# Designing a minibinder for a DUF3284 protein

A methionine, with phenylalanines close by on the same helix, marked the binding site on the target, a DUF3284 domain-containing protein from unclassified Candidatus Arthromitus. Neighboring helices and strands completed the surface.

Target: MIEIKERLNVSAKDFFSKIEESVIYDIEQSMGKKMVVSDIRNGFKYTKNLKNKLGGRGEVEVVITHFASPKMYSANFKSASGVNTICYIIDEIDDENIDVIYKEEFVGKTGTANLNFKIMNFFYKKRSRKRASKRIRYIESYIKSNKE

Starting 82-residue binder: EETEEEKEEKKEKKKEFASSILNYSQRDLQFFLALFDIANKALKNKKNKKKGLKILEKLLKEEDDEDVKKFIRFLIFAIKSS

The predicted pose of the binder on its target:
């Protein structure tokens, strides 16, 4: 499990709207049909194929477990290897300042691997933490550049 | 007032941005899972050992991220120690 917290100088509504755009884009690309935010409810489910850096592809089932604008987004990403859970929690400090909490956890499928998934998670946690921090800061920068 | 070309460019940037937020974390995870799978196959069956090492050693040379390199080095060590 990784958890990071970032203080941003943007509104909760603006930050969450970028999560909304990403979720809608992802669903539309996967299902081939148009979506609006009101179509997204807790338990909404879709499948997609992901390409990795090695050119391999895998089917992933996505379940949106919590979608509560502008405060919380969470989803499960289930693959043949296990389940990855992500969560964004947005704590509003005032109209233009928020704390963004990002959580991620991967639980590997039991029983068949010679190496324990906890070993992979040890290495993955460092990369995931750094990448999540950069992603949150990038979202902030994107919002600010579009408002000027 | 924005031109049609400027509107289309902004639309394309918005799509790139939207696609990166959710897919980026999953692509990283899937890459780590793929590396992990190569190592497990090499450990499970000796005929995969030489092939797995070759792939991992090539990927190590190409990789710039130190955290990814550390993981690949660990996997190579695990295979060679088996």
């Amino acid at each position: 499990m990784i958890e990071i917290k970032e203080r941003l100088n943007v509104s909760a509504k603006d930050f969450f709207s970028k999560i909304e755009e990403s979720v809608i884009y992802d669903i539309e690309q996967s299902m081939g049909k148009k979506m609006v935010v009101s179509d997204i409810r807790n338990g909404f489910k879709y499948t997609k194929n992901l390409k990795n850096k090695l050119g391999g592809r895998g089917e992933v089932e996505v379940v949106i477990t919590h979608f509560a604008s502008p405060k919380m987004y969470s989803a499960n990403f289930k693959s043949a290897s296990g389940v990855n859970t992500i969560c964004y929690i947005i704590d509003e400090i005032d109209d233009e300042n928020i704390d963004v909490i990002y959580k991620e956890e991967f639980v590997g499928k039991t029983g068949t691997a010679n190496l324990n998934f906890k070993i992979m998670n040890f290495f993955y946690k460092k990369r995931s933490r750094k990448r999540a921090s950069k992603r949150i800061r990038y979202i902030e920068s994107y919002i600010k550049s579009n408002k000027e | 007032e924005e031109t049609e070309e400027e509107k289309e460019e902004k639309k394309e940037k918005k799509k790139e941005f939207a696609s990166s937020i959710l897919n980026y974390s999953q692509r990283d995870l899937q890459f780590f899972l793929a590396l992990f799978d190569i190592a497990n196959k090499a450990l499970k069956n000796k005929k995969n050992k030489k092939k797995g090492l070759k792939i991992l050693e090539k990927l190590l040379k190409e990789e710039d991220d130190e955290d990814v390199k550390k993981f690949i080095r660990f996997l190579i060590f695990a295979i060679k120690s088996s």

All structures and binding outcomes here came from computation rather than experiment. Each trial made several substitutions in the parent, the best design up to that point, so none could be judged alone. Substituted residues always belong to the binder, and their contact partners to the target.

## The helical contacts and the connecting loop

Trial 1 made L43Q+E63Q+F71V. Binder L43 had touched target N114 and L115, E63 had formed a salt bridge with K53, and F71 had rested on M120 and F123. The predicted effect on binding was negative. Q43 hydrogen-bonded to N116 and V71 kept phenylalanine's partners, but the salt bridge disappeared. That loss, or the smaller hydrophobic side chain at 71, may have been responsible.

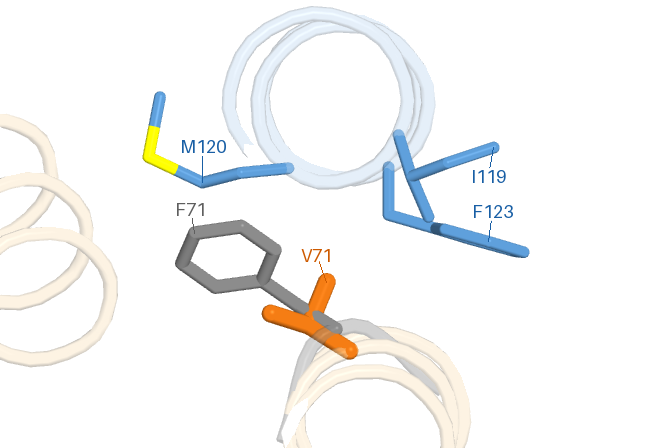
F71V beside target I119, M120 and F123, with the old side chain gray, the new one orange and target residues blue. In every panel, a dashed line is a polar contact in that particular model; the discussion ignores those that don't recur across predictions.

Trial 2 made A18L+L22P+F36Y+F74Y. Binder A18 had contacted target S22 and Y25; L22 had touched S22, V23, D26 and Y73; F36 had lain along A113 to M120; and F74 had met I119 and F123. The variant was predicted to rank below the parent. L18 added E21, Y36 hydrogen-bonded to the L115 backbone, and Y74 kept the same partners. P22 lost V23 and Y73, suggesting that proline filled this hydrophobic spot poorly.

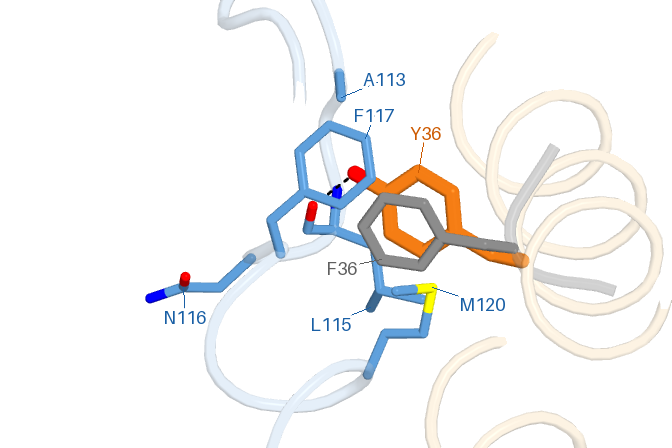
F36Y with target L115, N116, F117 and M120.

Trial 3 made F17Y+A18L+L29A+L43V. Binder F17 had touched target K18, Y138, I139 and Y142, and L29 had met N84, F106 and Y124; A18 and L43 began as above. The modelled consequence for complex formation was a large loss. Y17 lost K18, L18 traded Y25 for E21, A29 lost N84, and V43 lost N114. Shrinking leucine to alanine plausibly left a gap between the target's strands and helix.

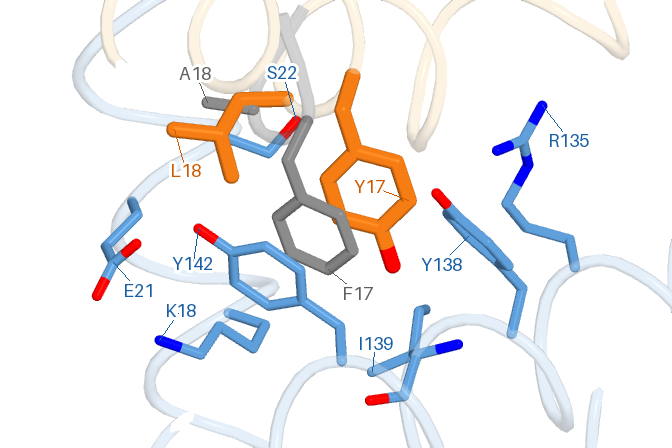
F17Y+A18L near target E21, S22, Y138 and Y142.

Trial 4 made L22F+N40I+L75I. Binder L22 had sat against target V23 and Y73, N40 had hydrogen-bonded to the backbone of N114 and L115, and L75 had grazed L115. Predicted affinity stood far below the parent's. F22 exchanged D26 for I86, I40 touched only N116, and I75 had no steady partner. Isoleucine's side chain cannot hydrogen-bond, which probably loosened this edge.

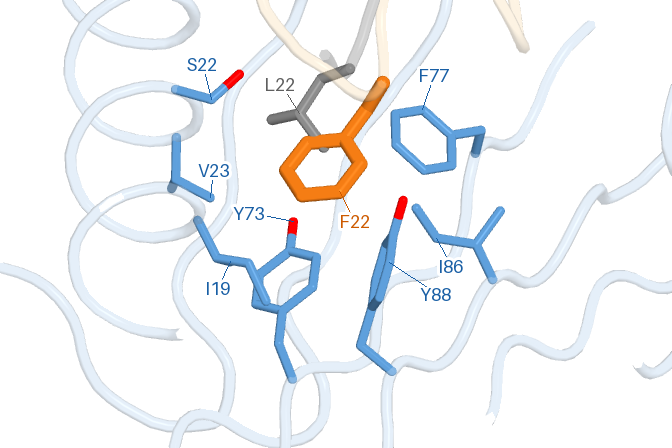
L22F among target V23, Y73 and I86.

Trial 5 made K15F+I38P+K70R. Binder K15 had leaned on target Y25, I38 had brushed L54, and K70 had touched F123 near the like-charged K126. Incorporating these substitutions was predicted to reduce affinity sharply. F15 kept Y25, while R70 lost F123 and remained near K126. P38 had no steady contact, but proline lacks a backbone NH and may have distorted helix 2, consistent with binder F36 losing L115 and F117.

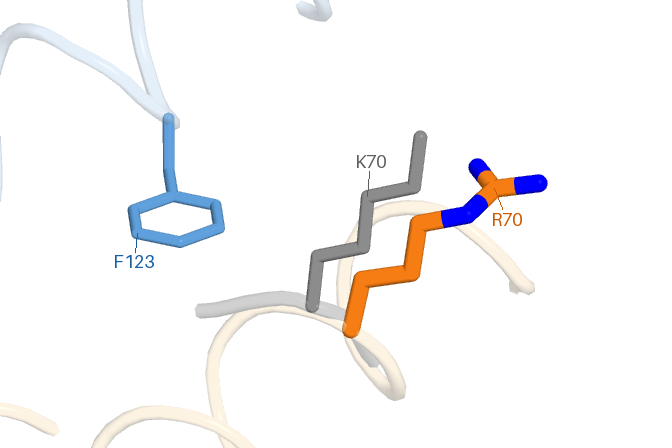
K70R beside target F123.

Trial 6 made K14N+F36L+D67Y+A78M. Binder K14 had grazed target E21 and Y142, F36 had lain along A113 to M120, D67 had paired with K130, and A78 had skimmed L115. The predicted effect on binding was neutral. N14 hydrogen-bonded to Y142, L36 retained N116, F117 and M120, Y67 lay against K126 and R127, and M78 reached N116. These additions perhaps offset the lost salt bridge and contacts with A113 and L115.

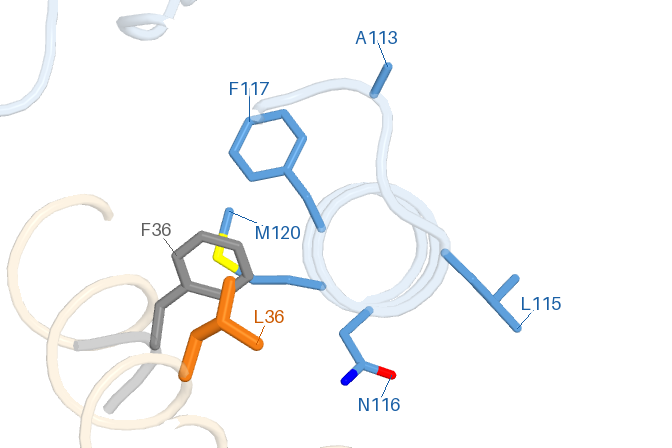
F36L with target L115, N116, F117 and M120.

## The first helix and the target's strands

Trial 7 made F17L+L22I+Y24G. Binder F17 had spanned target K18 and the Y138 to Y142 surface, L22 had sat against V23 and Y73, and Y24 had only brushed R131 and R135. The variant was predicted to rank above the parent, and replaced it. L17 kept Y138 and Y142, I22 reached F77, and G24 grazed R135. New backbone hydrogen bonds joined binder S20 to R135, I21 to Y88 and I22 to S22, suggesting that the whole segment had settled more closely.

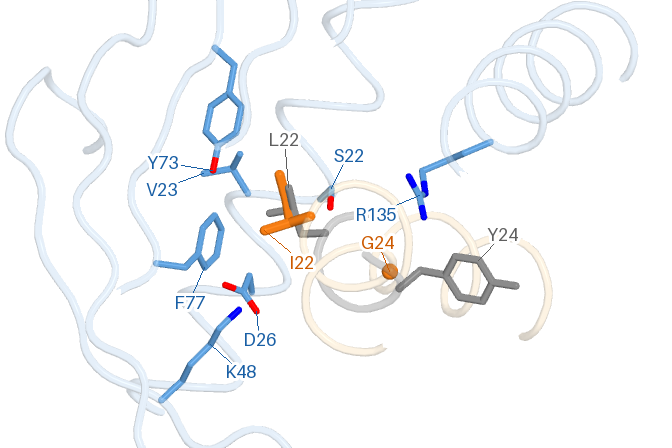
L22I+Y24G near target S22, V23, Y73, F77 and R135.

Trial 8 made A18K+S20L+K44Q. Binder A18 had contacted target S22 and Y25, the S20 backbone had bonded to R135, and K44 had grazed N114. The model showed essentially no difference in complex formation, and the parent was retained. K18 added E21, Q44 remained peripheral, and L20 lay against R135 and Y138 without the hydrogen bond. Added packing may have balanced lost polar contacts.

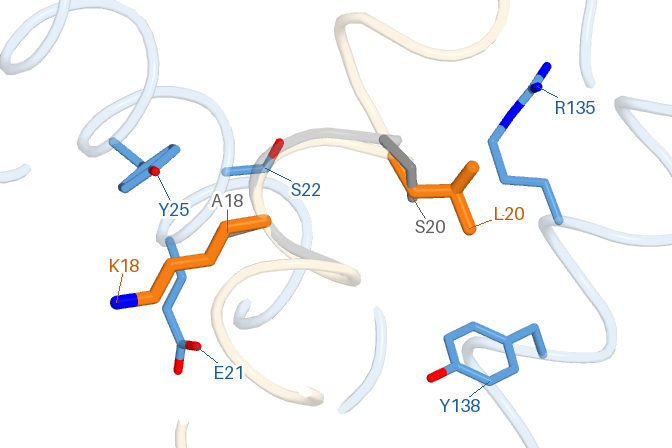
A18K+S20L near target E21, Y25, R135 and Y138.

Trial 9 made S25Y+D67E+L75V. The backbone of binder S25 had bonded to target Y124, D67 had paired with K130, and L75 had brushed L115. Computed affinity fell far below the parent's. E67 switched to K126 and V75 had no steady contact. Y25 met F77, N84, I86 and E104, but the Y124 bond vanished and binder I21 lost I19 and Y88. The bulky ring probably displaced the neighboring segment.

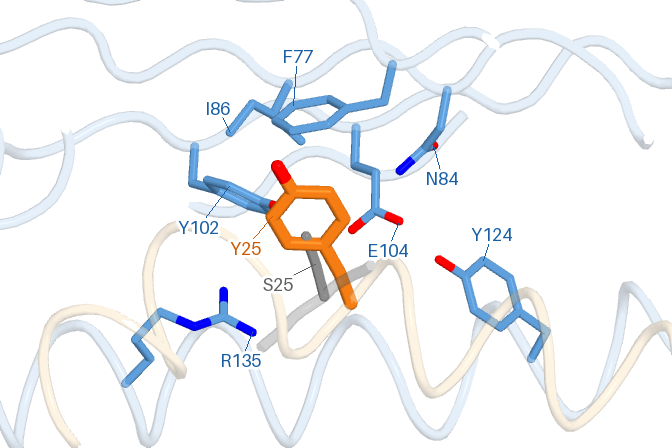
S25Y among target F77, N84, I86, E104 and Y124.

## The basic patch and the hydrophobic center

Trial 10 made S20E+F36L+K70G+F74Y. Binder S20 had bonded to target R135 through its backbone, F36 had covered L115 to M120, K70 had touched F123 near K126, and F74 had met I119 and F123. Incorporating the set was predicted to boost affinity, and it became the parent. E20 added salt bridges with R131 and R135, L36 gave up L115, and Y74 traded F123 for a hydrogen bond with N116. G70 removed a positive charge near K126, which now paired with binder D67. Better charge matching was a likely contributor, since F36L and F74Y had each appeared earlier in sets that brought no gain.

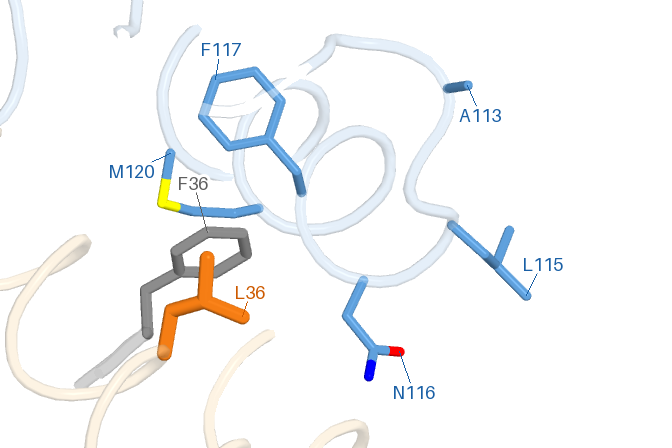
F36L against target N116, F117 and M120.

Trial 11 made E20G+Q30K+F31L+L35I. Binder E20 had paired with target R131 and R135, Q30 had hydrogen-bonded to S79, F31 had touched K53 and L54, and L35 had lacked a steady partner. The expected effect on binding was negative. G20 kept only the backbone bond, K30 traded S79 for L50, L31 kept its partners, and I35 grazed L54. Losing the salt bridges while adding lysine probably suited this basic site poorly.

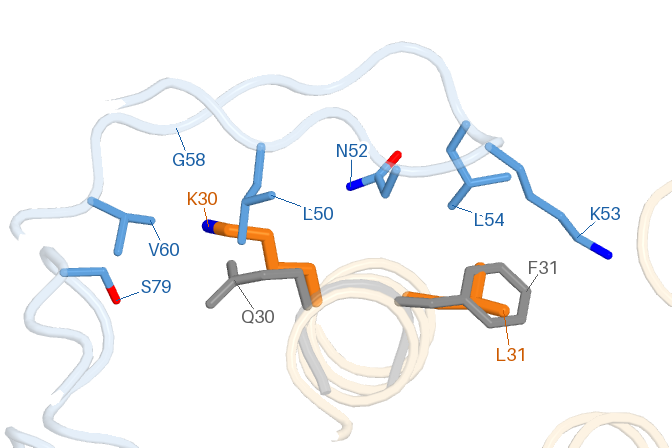
Q30K+F31L near target L50, K53, L54 and S79.

Trial 12 made F32H+L33Q+D67E. Binder F32 had nestled among target M120, F123, Y124 and R127, L33 had touched F106 and M120, and D67 had paired with K126 and K130. The variant was predicted to rank far below the parent. H32 retained only M120, Q33 exchanged F106 for S81, and E67 lost the K126 salt bridge. Polar side chains were presumably costly in this hydrophobic center.

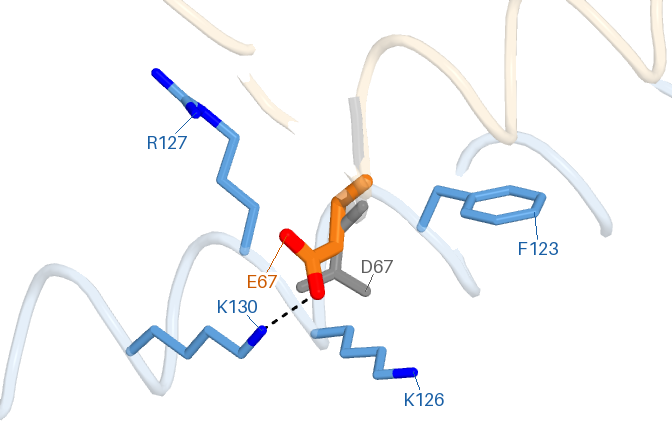
D67E near target K126, R127 and K130.

Trial 13 made A18I+I21W+G24E+L29F. Binder A18 had touched target S22 and Y25; I21 had met K18, S22, Y88 and I139; G24 had grazed R135; and L29 had contacted N84, F106 and Y124. The computed consequence for complex formation was a loss. W21 reached F15, I19 and R135, E24 paired with R131 and R135, and F29 kept leucine's partners. However, I18 swung toward I139 and Y142, and the Y88 hydrogen bond disappeared. The added bulk may have shifted helix 1.

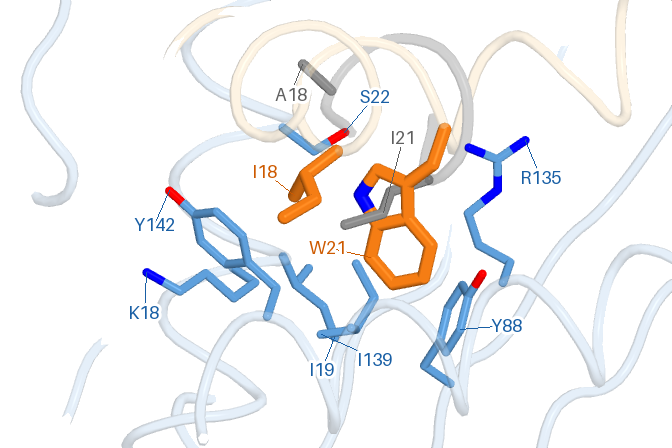
I21W+A18I among target S22, Y88, I139 and Y142.

## The flanking helices

Trial 14 made A18L+F31Y+D67Y+V68T. Binder A18 had touched target S22 and Y25, F31 had met K53 and L54, D67 had paired with K126 and K130, and V68 had contacted R127. Predicted affinity rose above the parent's, and the set was carried forward. L18 added E21 and a backbone bond to S22, Y31 kept the same partners, and T68 only grazed R127. Y67 lay against K126, R127 and K130, whose long side chains can accommodate an aromatic ring. Broader packing may have helped, although A18L and D67Y had not ensured gains earlier.

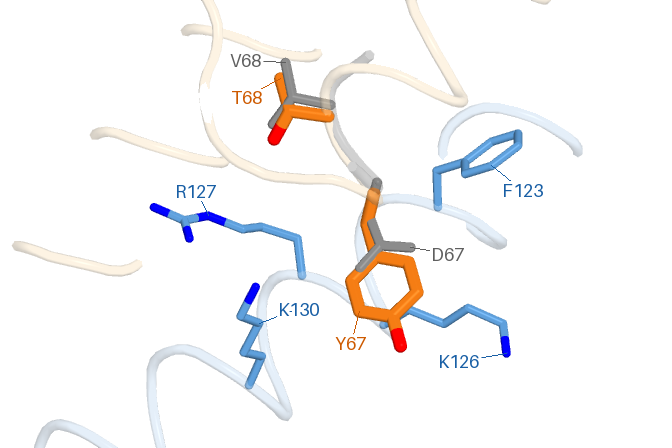
D67Y+V68T beside target K126, R127 and K130.

Trial 15 made L17Y+L36F+D65H. Binder L17 had touched target Y138 and Y142, L36 had met N116, F117 and M120, and D65 had paired with R127 and K130. Incorporating these substitutions was expected to reduce affinity. Y17 added I139, F36 traded N116 for L115, and H65 hydrogen-bonded to R127. The lost salt bridges offered the simplest explanation, though tyrosine at 17 had also featured in an earlier loss.

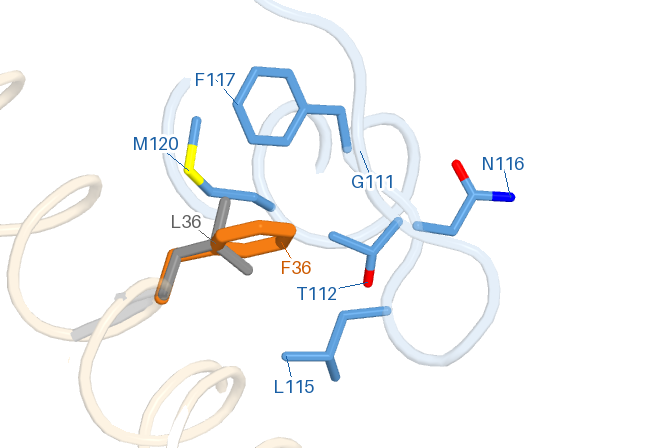
L36F with target L115, N116, F117 and M120.

Trial 16 made Y31H+E66Y+F71P+Y74Q. Binder Y31 had touched target K53 and L54, E66 had grazed K130, F71 had covered I119, M120 and F123, and Y74 had met N116 and I119. The predicted effect on binding was strongly negative. H31 lost L54, Y66 had no steady partner, P71 lost I119, and Q74 lost N116. Proline probably disturbed helix 4 just as its aromatic packing was removed.

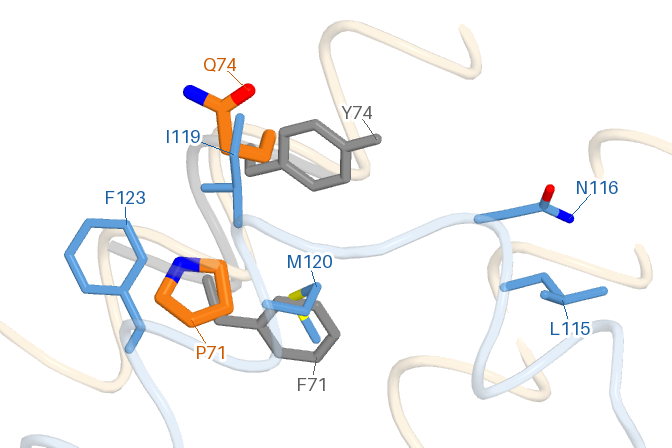
F71P+Y74Q near target N116, I119, M120 and F123.

## The interface as a whole

The best design came from trial 14 and also carried the substitutions of trials 7 and 10. Its interface was modelled with confidence, and it was predicted to bind far better than the starting design.

Best design: EETEEEKEEKKEKKKELLSEIINGSQRDLQYFLALLDIANKALKNKKNKKKGLKILEKLLKEEDDEYTKGFIRYLIFAIKSS

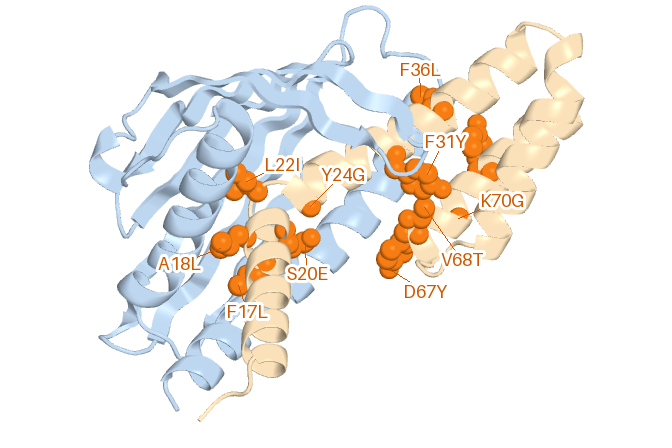
The final complex, with the target pale blue, the binder pale orange and side chains that differ from the start as orange spheres.

The predictions favored a hydrophobic center, with binder L29, F32, L33, L36 and F71 covering target F106, F117, M120, F123 and Y124. A second patch took aliphatic residues at binder 17, 18, 21 and 22, against target V23, Y25, Y73, Y88 and Y138, with small residues at 24 and 25.

Around these patches, the predictions favored acidic binder E20, D28 and D65 facing target R127, K130, R131 and R135, and E63 facing K53. Tyrosines fitted the rim at binder 31, 67 and 74. With the caution that substitutions were only tested in groups, the features to avoid were prolines in the helices or at 22, smaller or polar residues at 29, 32, 33 and 71, large rings at 21, 22 and 25, and loss of the acids at 20, 63 and 65.